# Nanobody design against a gamma-glutamylcyclotransferase family protein

The target was a gamma-glutamylcyclotransferase family protein from Amphimedon queenslandica.

Target sequence: MASRIFVYGTLKRGEWNHHLMTNKDNGYAALISEGRLVRPYPVVIMAVEGKKYGYSPRLLPEMPPDKPENIVNGELYEVDSNMLAVLDELETHPIRYKRLQTQCILTGTPSDKFPELAKGSTVDCEVYFYNQVKPEHYLLPFISNFKSADVAD

Starting nanobody, numbered sequentially along the chain: QVQLVESGGGLVQAGGSLRLSCAASGSTLSSYLAGWYRQAPGKQREVVATSYTEDNAVYADSVKGRFTISRDNDKNTVDLQMNNLKPEDTADYYCRASGVGYGGRWISYWGQGTQVTVSS

Predicted starting complex, target first:
Amino acid sequence: MASRIFVYGTLKRGEWNHHLMTNKDNGYAALISEGRLVRPYPVVIMAVEGKKYGYSPRLLPEMPPDKPENIVNGELYEVDSNMLAVLDELETHPIRYKRLQTQCILTGTPSDKFPELAKGSTVDCEVYFYNQVKPEHYLLPFISNFKSADVAD
Amino acid sequence: QVQLVESGGGLVQAGGSLRLSCAASGSTLSSYLAGWYRQAPGKQREVVATSYTEDNAVYADSVKGRFTISRDNDKNTVDLQMNNLKPEDTADYYCRASGVGYGGRWISYWGQGTQVTVSS
């Protein structure tokens, strides 16, 4: 059974956890395309005190009405049930992050493996929303494009 | 090759406390996401609390404020302090450790479980 997962953080190509997606021992994952979420949401970066890799992007479940709409860019993947289980555990679904249904718009040309899709297609998918939200989290700057911090710097 | 052994379960009156302990052997827990799951009769197993580090704990809403997870890297343990227990906390409690193993594979281990019964 295949699922479509939109990733906006450390699972993206070039980011710290992407290696989990590419290791076939974890399951199947295939990049469909770059994309953006149809609906706006905040994405905030939170430092975890005392951790070397302490920056974590967190997708918050509501846009504050008094703030400009935030575009969330990322990547859409097709994954099997084994890979989905790995991702759910990494994200501690459903308590740390909750995986919910949403839609994204493809902003790149889809992989040849998905001939039914095109740039600009709207695709049903799931995304991990942070599930430990507090009011002060909405005071952090909203970002559209996450990039991992370099640990060595 | 990691073995997880739970202890500390038992029968307790509502409002009481128990401390569950999970001791790991075969590898250090410091490199793992570790925590506690539970399974009540007739229900699916659910996450109760997990952490990557001593300062990175998350809790299910149903136990937040009552349960505290703690790690002791020197003893290689992850413990669950359960306070103000309620009958709905009755379940088998399981320790779990997961992380990136040799070759980048996601690996996971379960303990055998320890029974907690909370009487009204």

All structures and effects described here were predicted by computer, and none was measured in an experiment.

Round 1. W106H changed a CDR3 tryptophan that lay against target V86, E89 and L90 and hydrogen-bonded to E89, while its backbone bonded to target N26. The predicted effect was strongly negative. The variant could not be placed reliably on the target. Histidine can still donate a hydrogen bond, but its small, polar ring probably covered too little of this partly hydrophobic helix face.

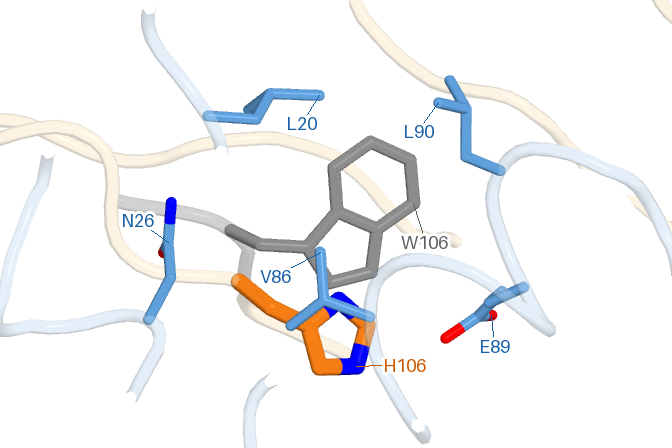
W106H laid onto the earlier design's pose, with the old side chain gray, the new one orange and target L20, N26, V86, E89 and L90 blue. Each close-up shows one of several predicted models, with close polar atoms joined by dashes; a bond that most other predictions lack is treated as absent in the text.

Round 2. W106F put phenylalanine in place of the same tryptophan, beside target V86, E89 and L90. Against the starting design, this had a large negative predicted effect, and no dependable binding mode emerged. Phenylalanine is hydrophobic but smaller than tryptophan and has no donor for E89, so a nonpolar ring alone seemed insufficient.

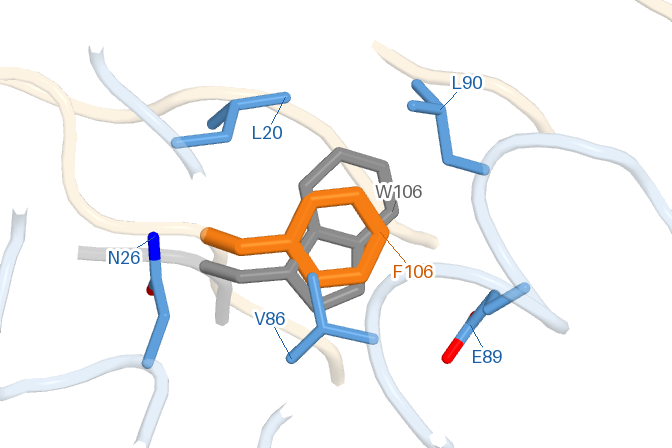
W106F beside target L20, N26, V86, E89 and L90.

Round 3. Y52V replaced a CDR2 tyrosine that hydrogen-bonded to the backbone of target L90. The predicted effect was sharply negative, and the complex was too uncertain for its contacts to be read. Valine is nonpolar and branches close to the backbone, and either property may have suited this part of the loop poorly.

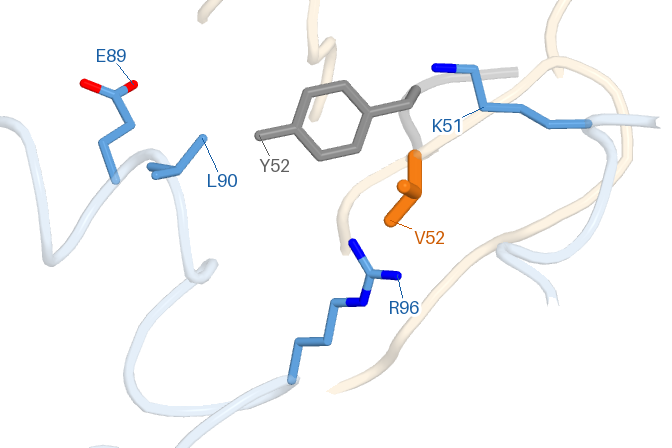
Y52V with target K51, E89, L90 and R96.

Round 4. W106Y exchanged the indole lying on target V86, E89 and L90 for a phenol. The change proved strongly negative in the prediction, leaving the binder's position unresolved and the starting design as the current lead. With histidine, phenylalanine and tyrosine all falling short, the site probably needed both the breadth of the indole and the particular placement of its NH.

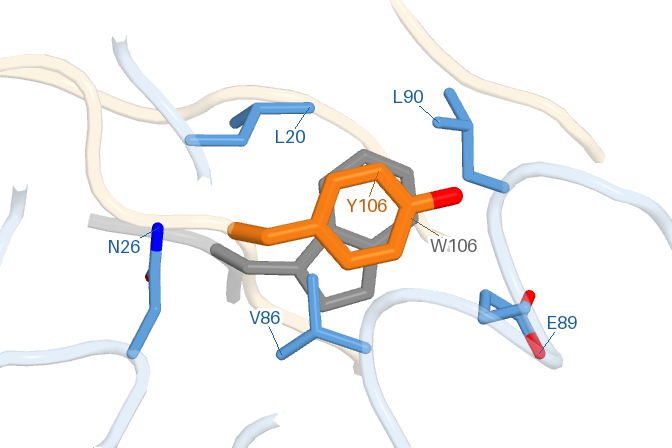
W106Y near target L20, N26, V86, E89 and L90.

Round 5. Y52S shortened the tyrosine that had reached the backbone of target L90 to a serine. The predicted effect was positive, and this variant became the current lead. S52 only grazed target R96, and binder N56 lost a hydrogen bond to that arginine, so these contacts did not explain the gain. Set beside the valine result, it suggested that a small polar residue let CDR2 settle in a way that a branched hydrophobic one did not.

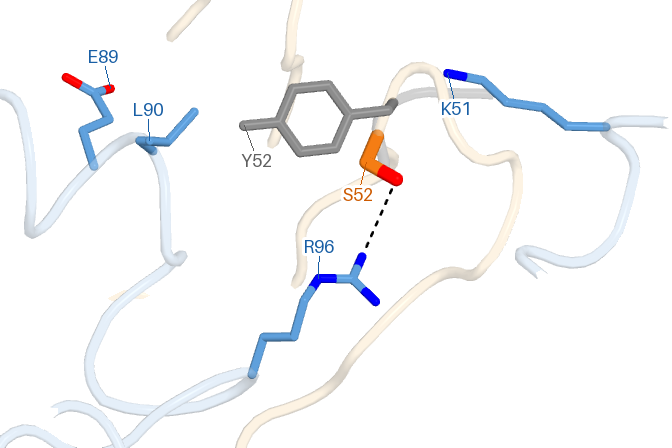
Y52S with target K51, E89, L90 and R96.

Round 6. R105V removed a CDR3 arginine that rested against target D25. A large negative predicted effect followed, with no trustworthy placement of the binder. A long, positively charged side chain is a natural neighbor for aspartate, and valine may have sacrificed that attraction or distorted the loop next to binder W106.

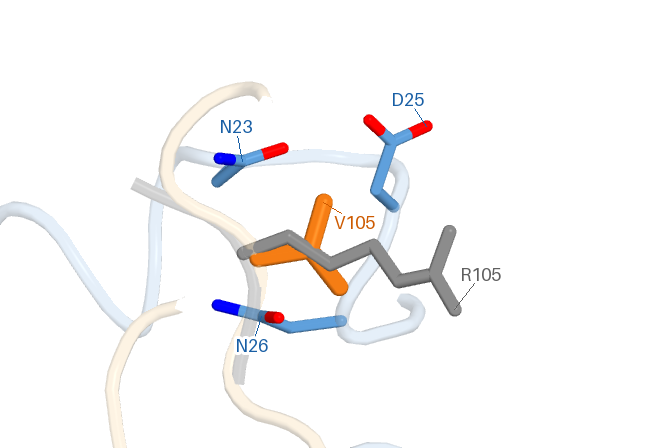
R105V laid onto the earlier design's pose, with target N23, D25 and N26.

Round 7. N56D altered a CDR2 residue whose backbone hydrogen-bonded to target R96. Its predicted effect was positive, and it joined Y52S in the current lead. D56 made the same backbone bond and gained no new contact. Because aspartate has nearly the shape of asparagine, the likeliest benefit was its negative charge near the target arginine.

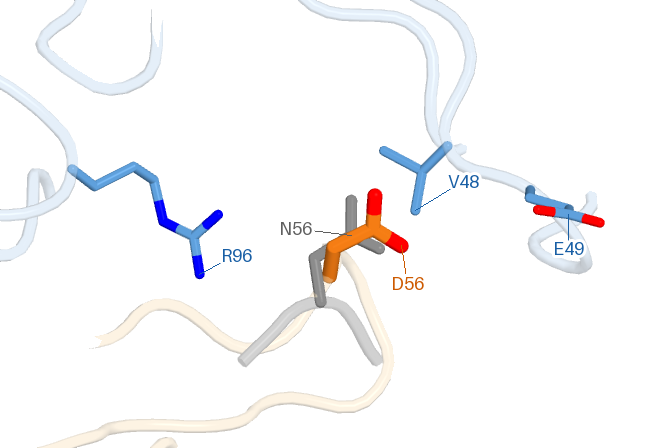
N56D with target V48, E49 and R96.

Round 8. D56H swapped that aspartate, bonded through its backbone to target R96, for histidine. The predicted effect was negative, so aspartate stayed. The backbone bond survived, and binder G104 even gained one to target N26. The setback plausibly came from giving up the negative charge or adding the bulk of a ring.

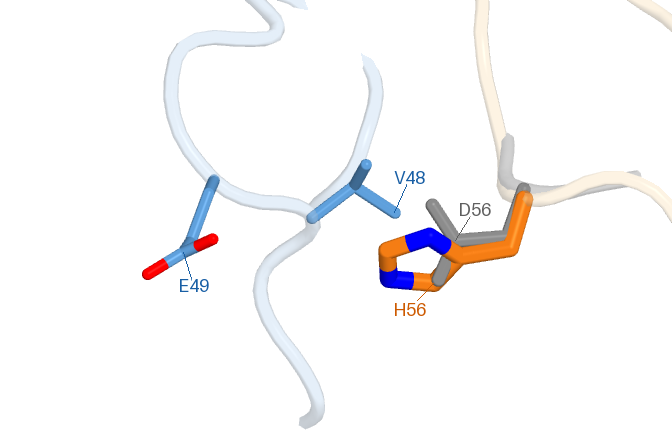
D56H beside target V48 and E49.

Round 9. D56Y placed tyrosine at the same position, where the aspartate's backbone held target R96. Here the predicted effect was strongly negative. Y56 leaned on target E49 and R96 but no longer made the backbone bond. Its neighbor, binder D55, lost the salt bridges to target R58 and R96 that it made in the current lead, along with its packing against that R96. The large ring apparently found contacts of its own by displacing the loop from more valuable ones.

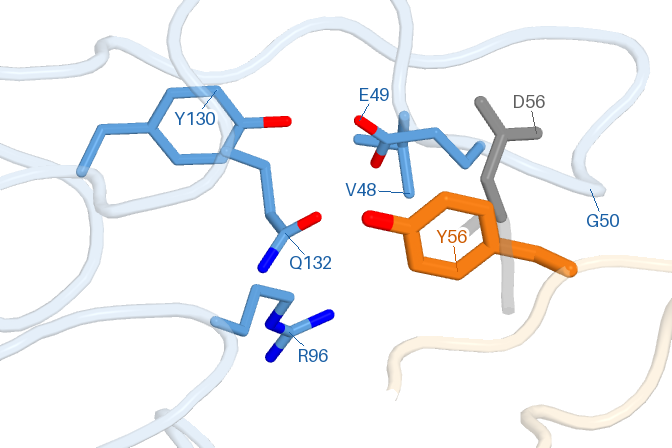
D56Y among target V48, E49, G50, R96, Y130 and Q132.

Round 10. A57N changed a CDR2 alanine that had no consistent contact with the target. The prediction showed a positive effect, and the change was carried forward with Y52S+N56D. N57 made no lasting contact either, but binder T53 gained a main-chain hydrogen bond to the backbone of target K52. The asparagine probably acted indirectly, by favoring a loop shape that brought the backbones together.

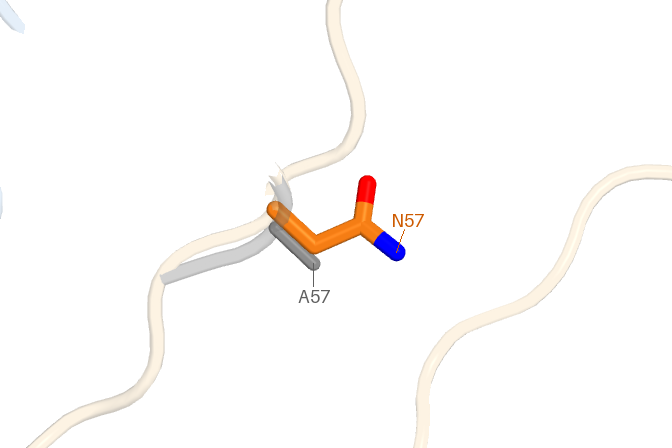
A57N, with no target residue near enough to be drawn.

Round 11. D55W+R96N changed two charged binder residues. D55 had formed salt bridges with target R58 and R96, while the binder's own R96, in CDR3, had packed against target E89 and paired with its charge. Together the changes had a strongly negative predicted effect. W55 spread across target S56, R58, R96 and Y97, and N96 made no persistent contact. Binder T53 traded its backbone bond with target K52 for one to K51, and target E89 lost both its packing with binder L33 and its hydrogen bond from binder S98. Extra surface seemed a poor substitute for charge pairing, although the damage could not be assigned to either change alone.

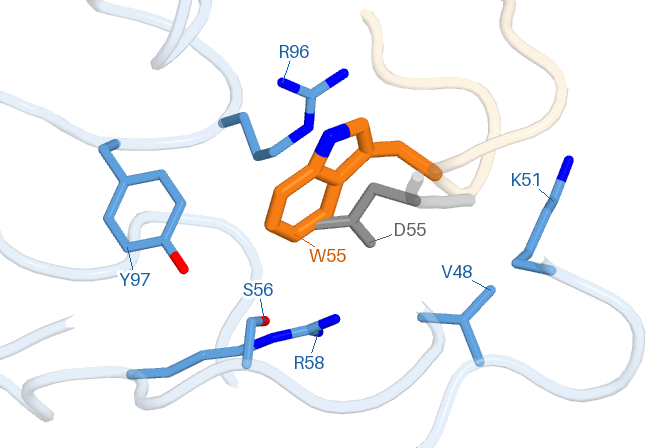
D55W with target V48, K51, S56, R58, R96 and Y97.

Round 12. V58L enlarged a CDR2 valine nestled against target I95, R96 and Q132. The predicted effect was negative by a wide margin. Leucine touched the same residues, so the contacts offered no explanation. One possibility was that the compact valine fitted closely and the longer leucine held the surrounding surfaces apart.

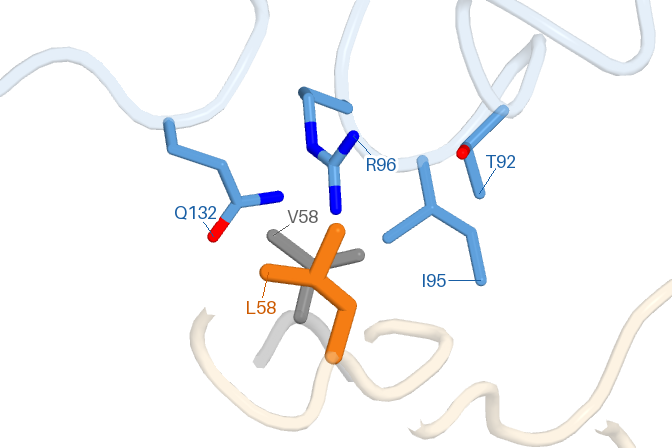
V58L against target T92, I95, R96 and Q132.

Round 13. T53V+R96K changed the binder threonine whose backbone paired with target K52 and the binder arginine that lay against target E89 in a salt bridge. The pair's predicted effect was negative, and neither change was kept. V53 preserved the backbone bond and K96 the salt bridge, but the lysine did not pack against E89, and binder V100 came away from target H19. The loss of arginine's flat guanidinium group or of threonine's hydroxyl could have been responsible, and this round did not separate them.

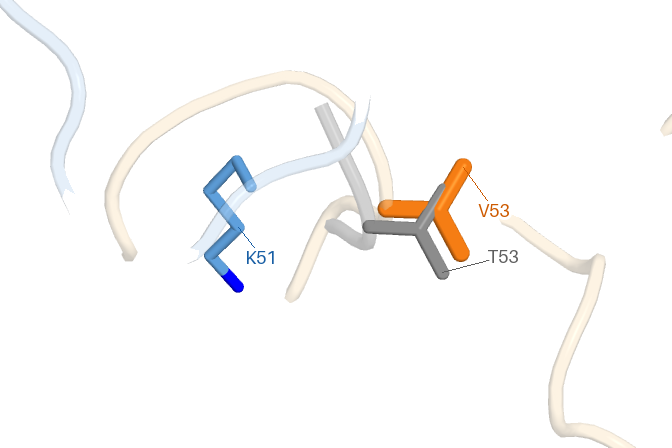
T53V beside target K51.

Round 14. A34V+S108G changed a CDR1 alanine with no regular target contact and a CDR3 serine that hydrogen-bonded to target E89. The combined predicted effect was positive, and both entered the current lead. Neither new residue engaged the target consistently, while binder S98 stopped packing against target E89 and binder V100 lost contact with target H19. The contacts therefore did not account for the gain. Valine may have improved the nanobody's internal packing, or glycine may have relaxed CDR3, but neither was tried alone.

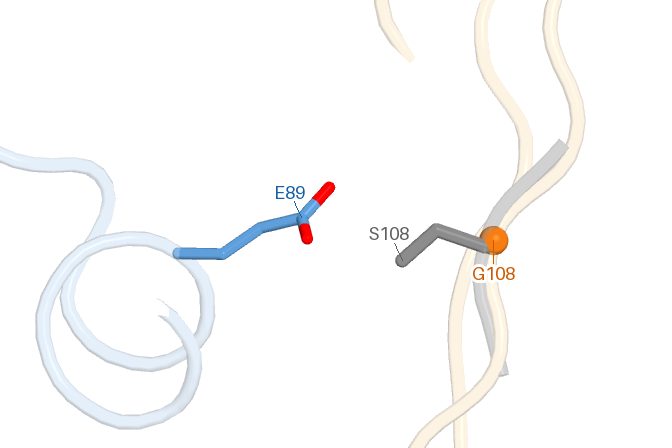
S108G near target E89.

Round 15. S98N lengthened a CDR3 serine that hydrogen-bonded to target E89. This gave a negative predicted effect, and serine was retained. N98 still made the hydrogen bond, but binder L33 and R96 no longer packed against the glutamate. The larger amide probably crowded a spot where several binder side chains converged.

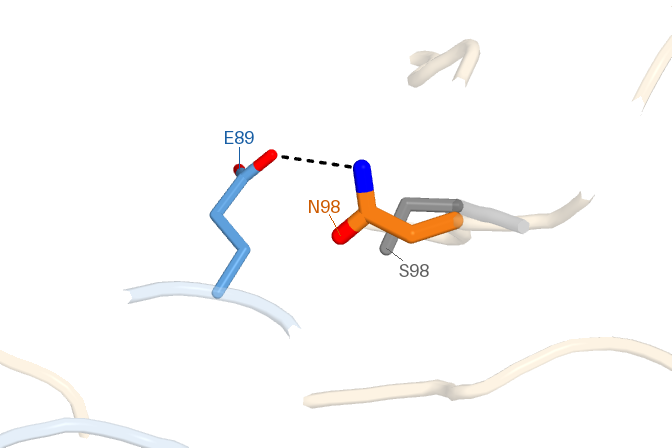
S98N beside target E89.

Round 16. Y59F removed the hydroxyl from a CDR2 tyrosine that only brushed target I95 and Q132. The predicted effect was essentially neutral, and the current lead kept its tyrosine. F59 made the same glancing contacts, and binder E54 picked up packing against target K52. The hydroxyl appeared to matter little at this edge of the interface.

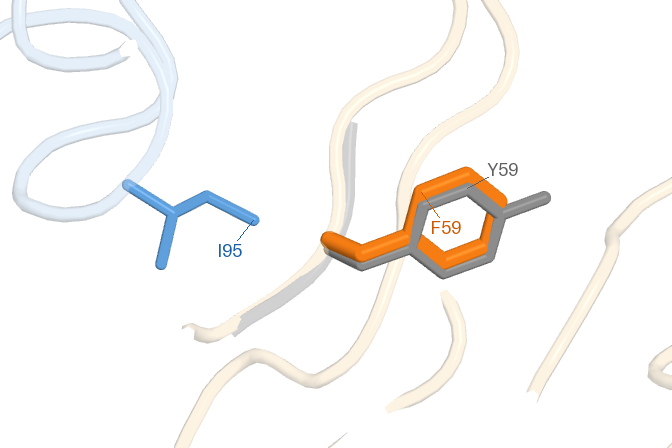
Y59F near target I95.

The best design overall came from round 14 and carried A34V+Y52S+N56D+A57N+S108G. Relative to the starting nanobody, the predicted effect of these changes was strongly positive, and the interface was modelled with confidence.

Final sequence: QVQLVESGGGLVQAGGSLRLSCAASGSTLSSYLVGWYRQAPGKQREVVATSSTEDDNVYADSVKGRFTISRDNDKNTVDLQMNNLKPEDTADYYCRASGVGYGGRWIGYWGQGTQVTVSS

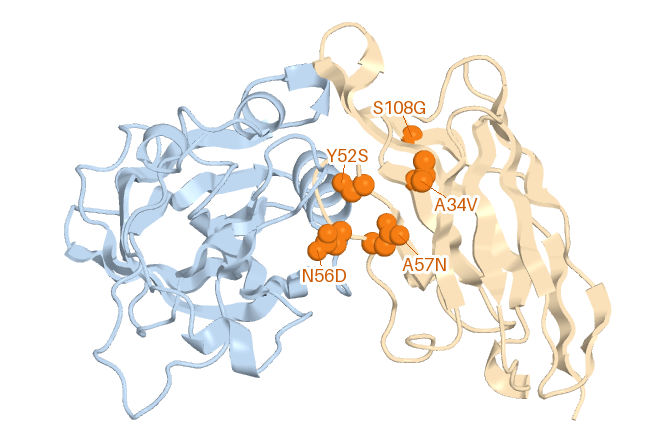
The whole final complex, with the target pale blue, the binder pale orange and the side chains that differ from the start as orange spheres.

The predictions favored a binder that held two patches of this target. At the helical patch, they called for tryptophan at binder position 106, covering target L20, V86 and L90 and hydrogen-bonding to E89. That glutamate was also met by binder L33, the arginine at 96 and the small serine at 98. Nearby, binder R105 rested on target D25, and the backbones of binder G103 and G104 bonded to target N23.

At the basic patch around target R58 and R96, the predictions favored an acidic CDR2, with aspartate at 55 for the salt bridges and another at 56. They preferred a small, polar serine at binder position 52, asparagine at 57 and a compact valine at 58 against target I95, with the loop's backbone bonding to target K51 and K52. They disfavored smaller aromatics at binder position 106, valine at 52 or 105, rings at 56, longer side chains at 58 or 98, and removing the charges at 55 and 96 together. Added contacts were no guarantee of better predicted binding, and several gains came from changes that made little or no direct contact with the target.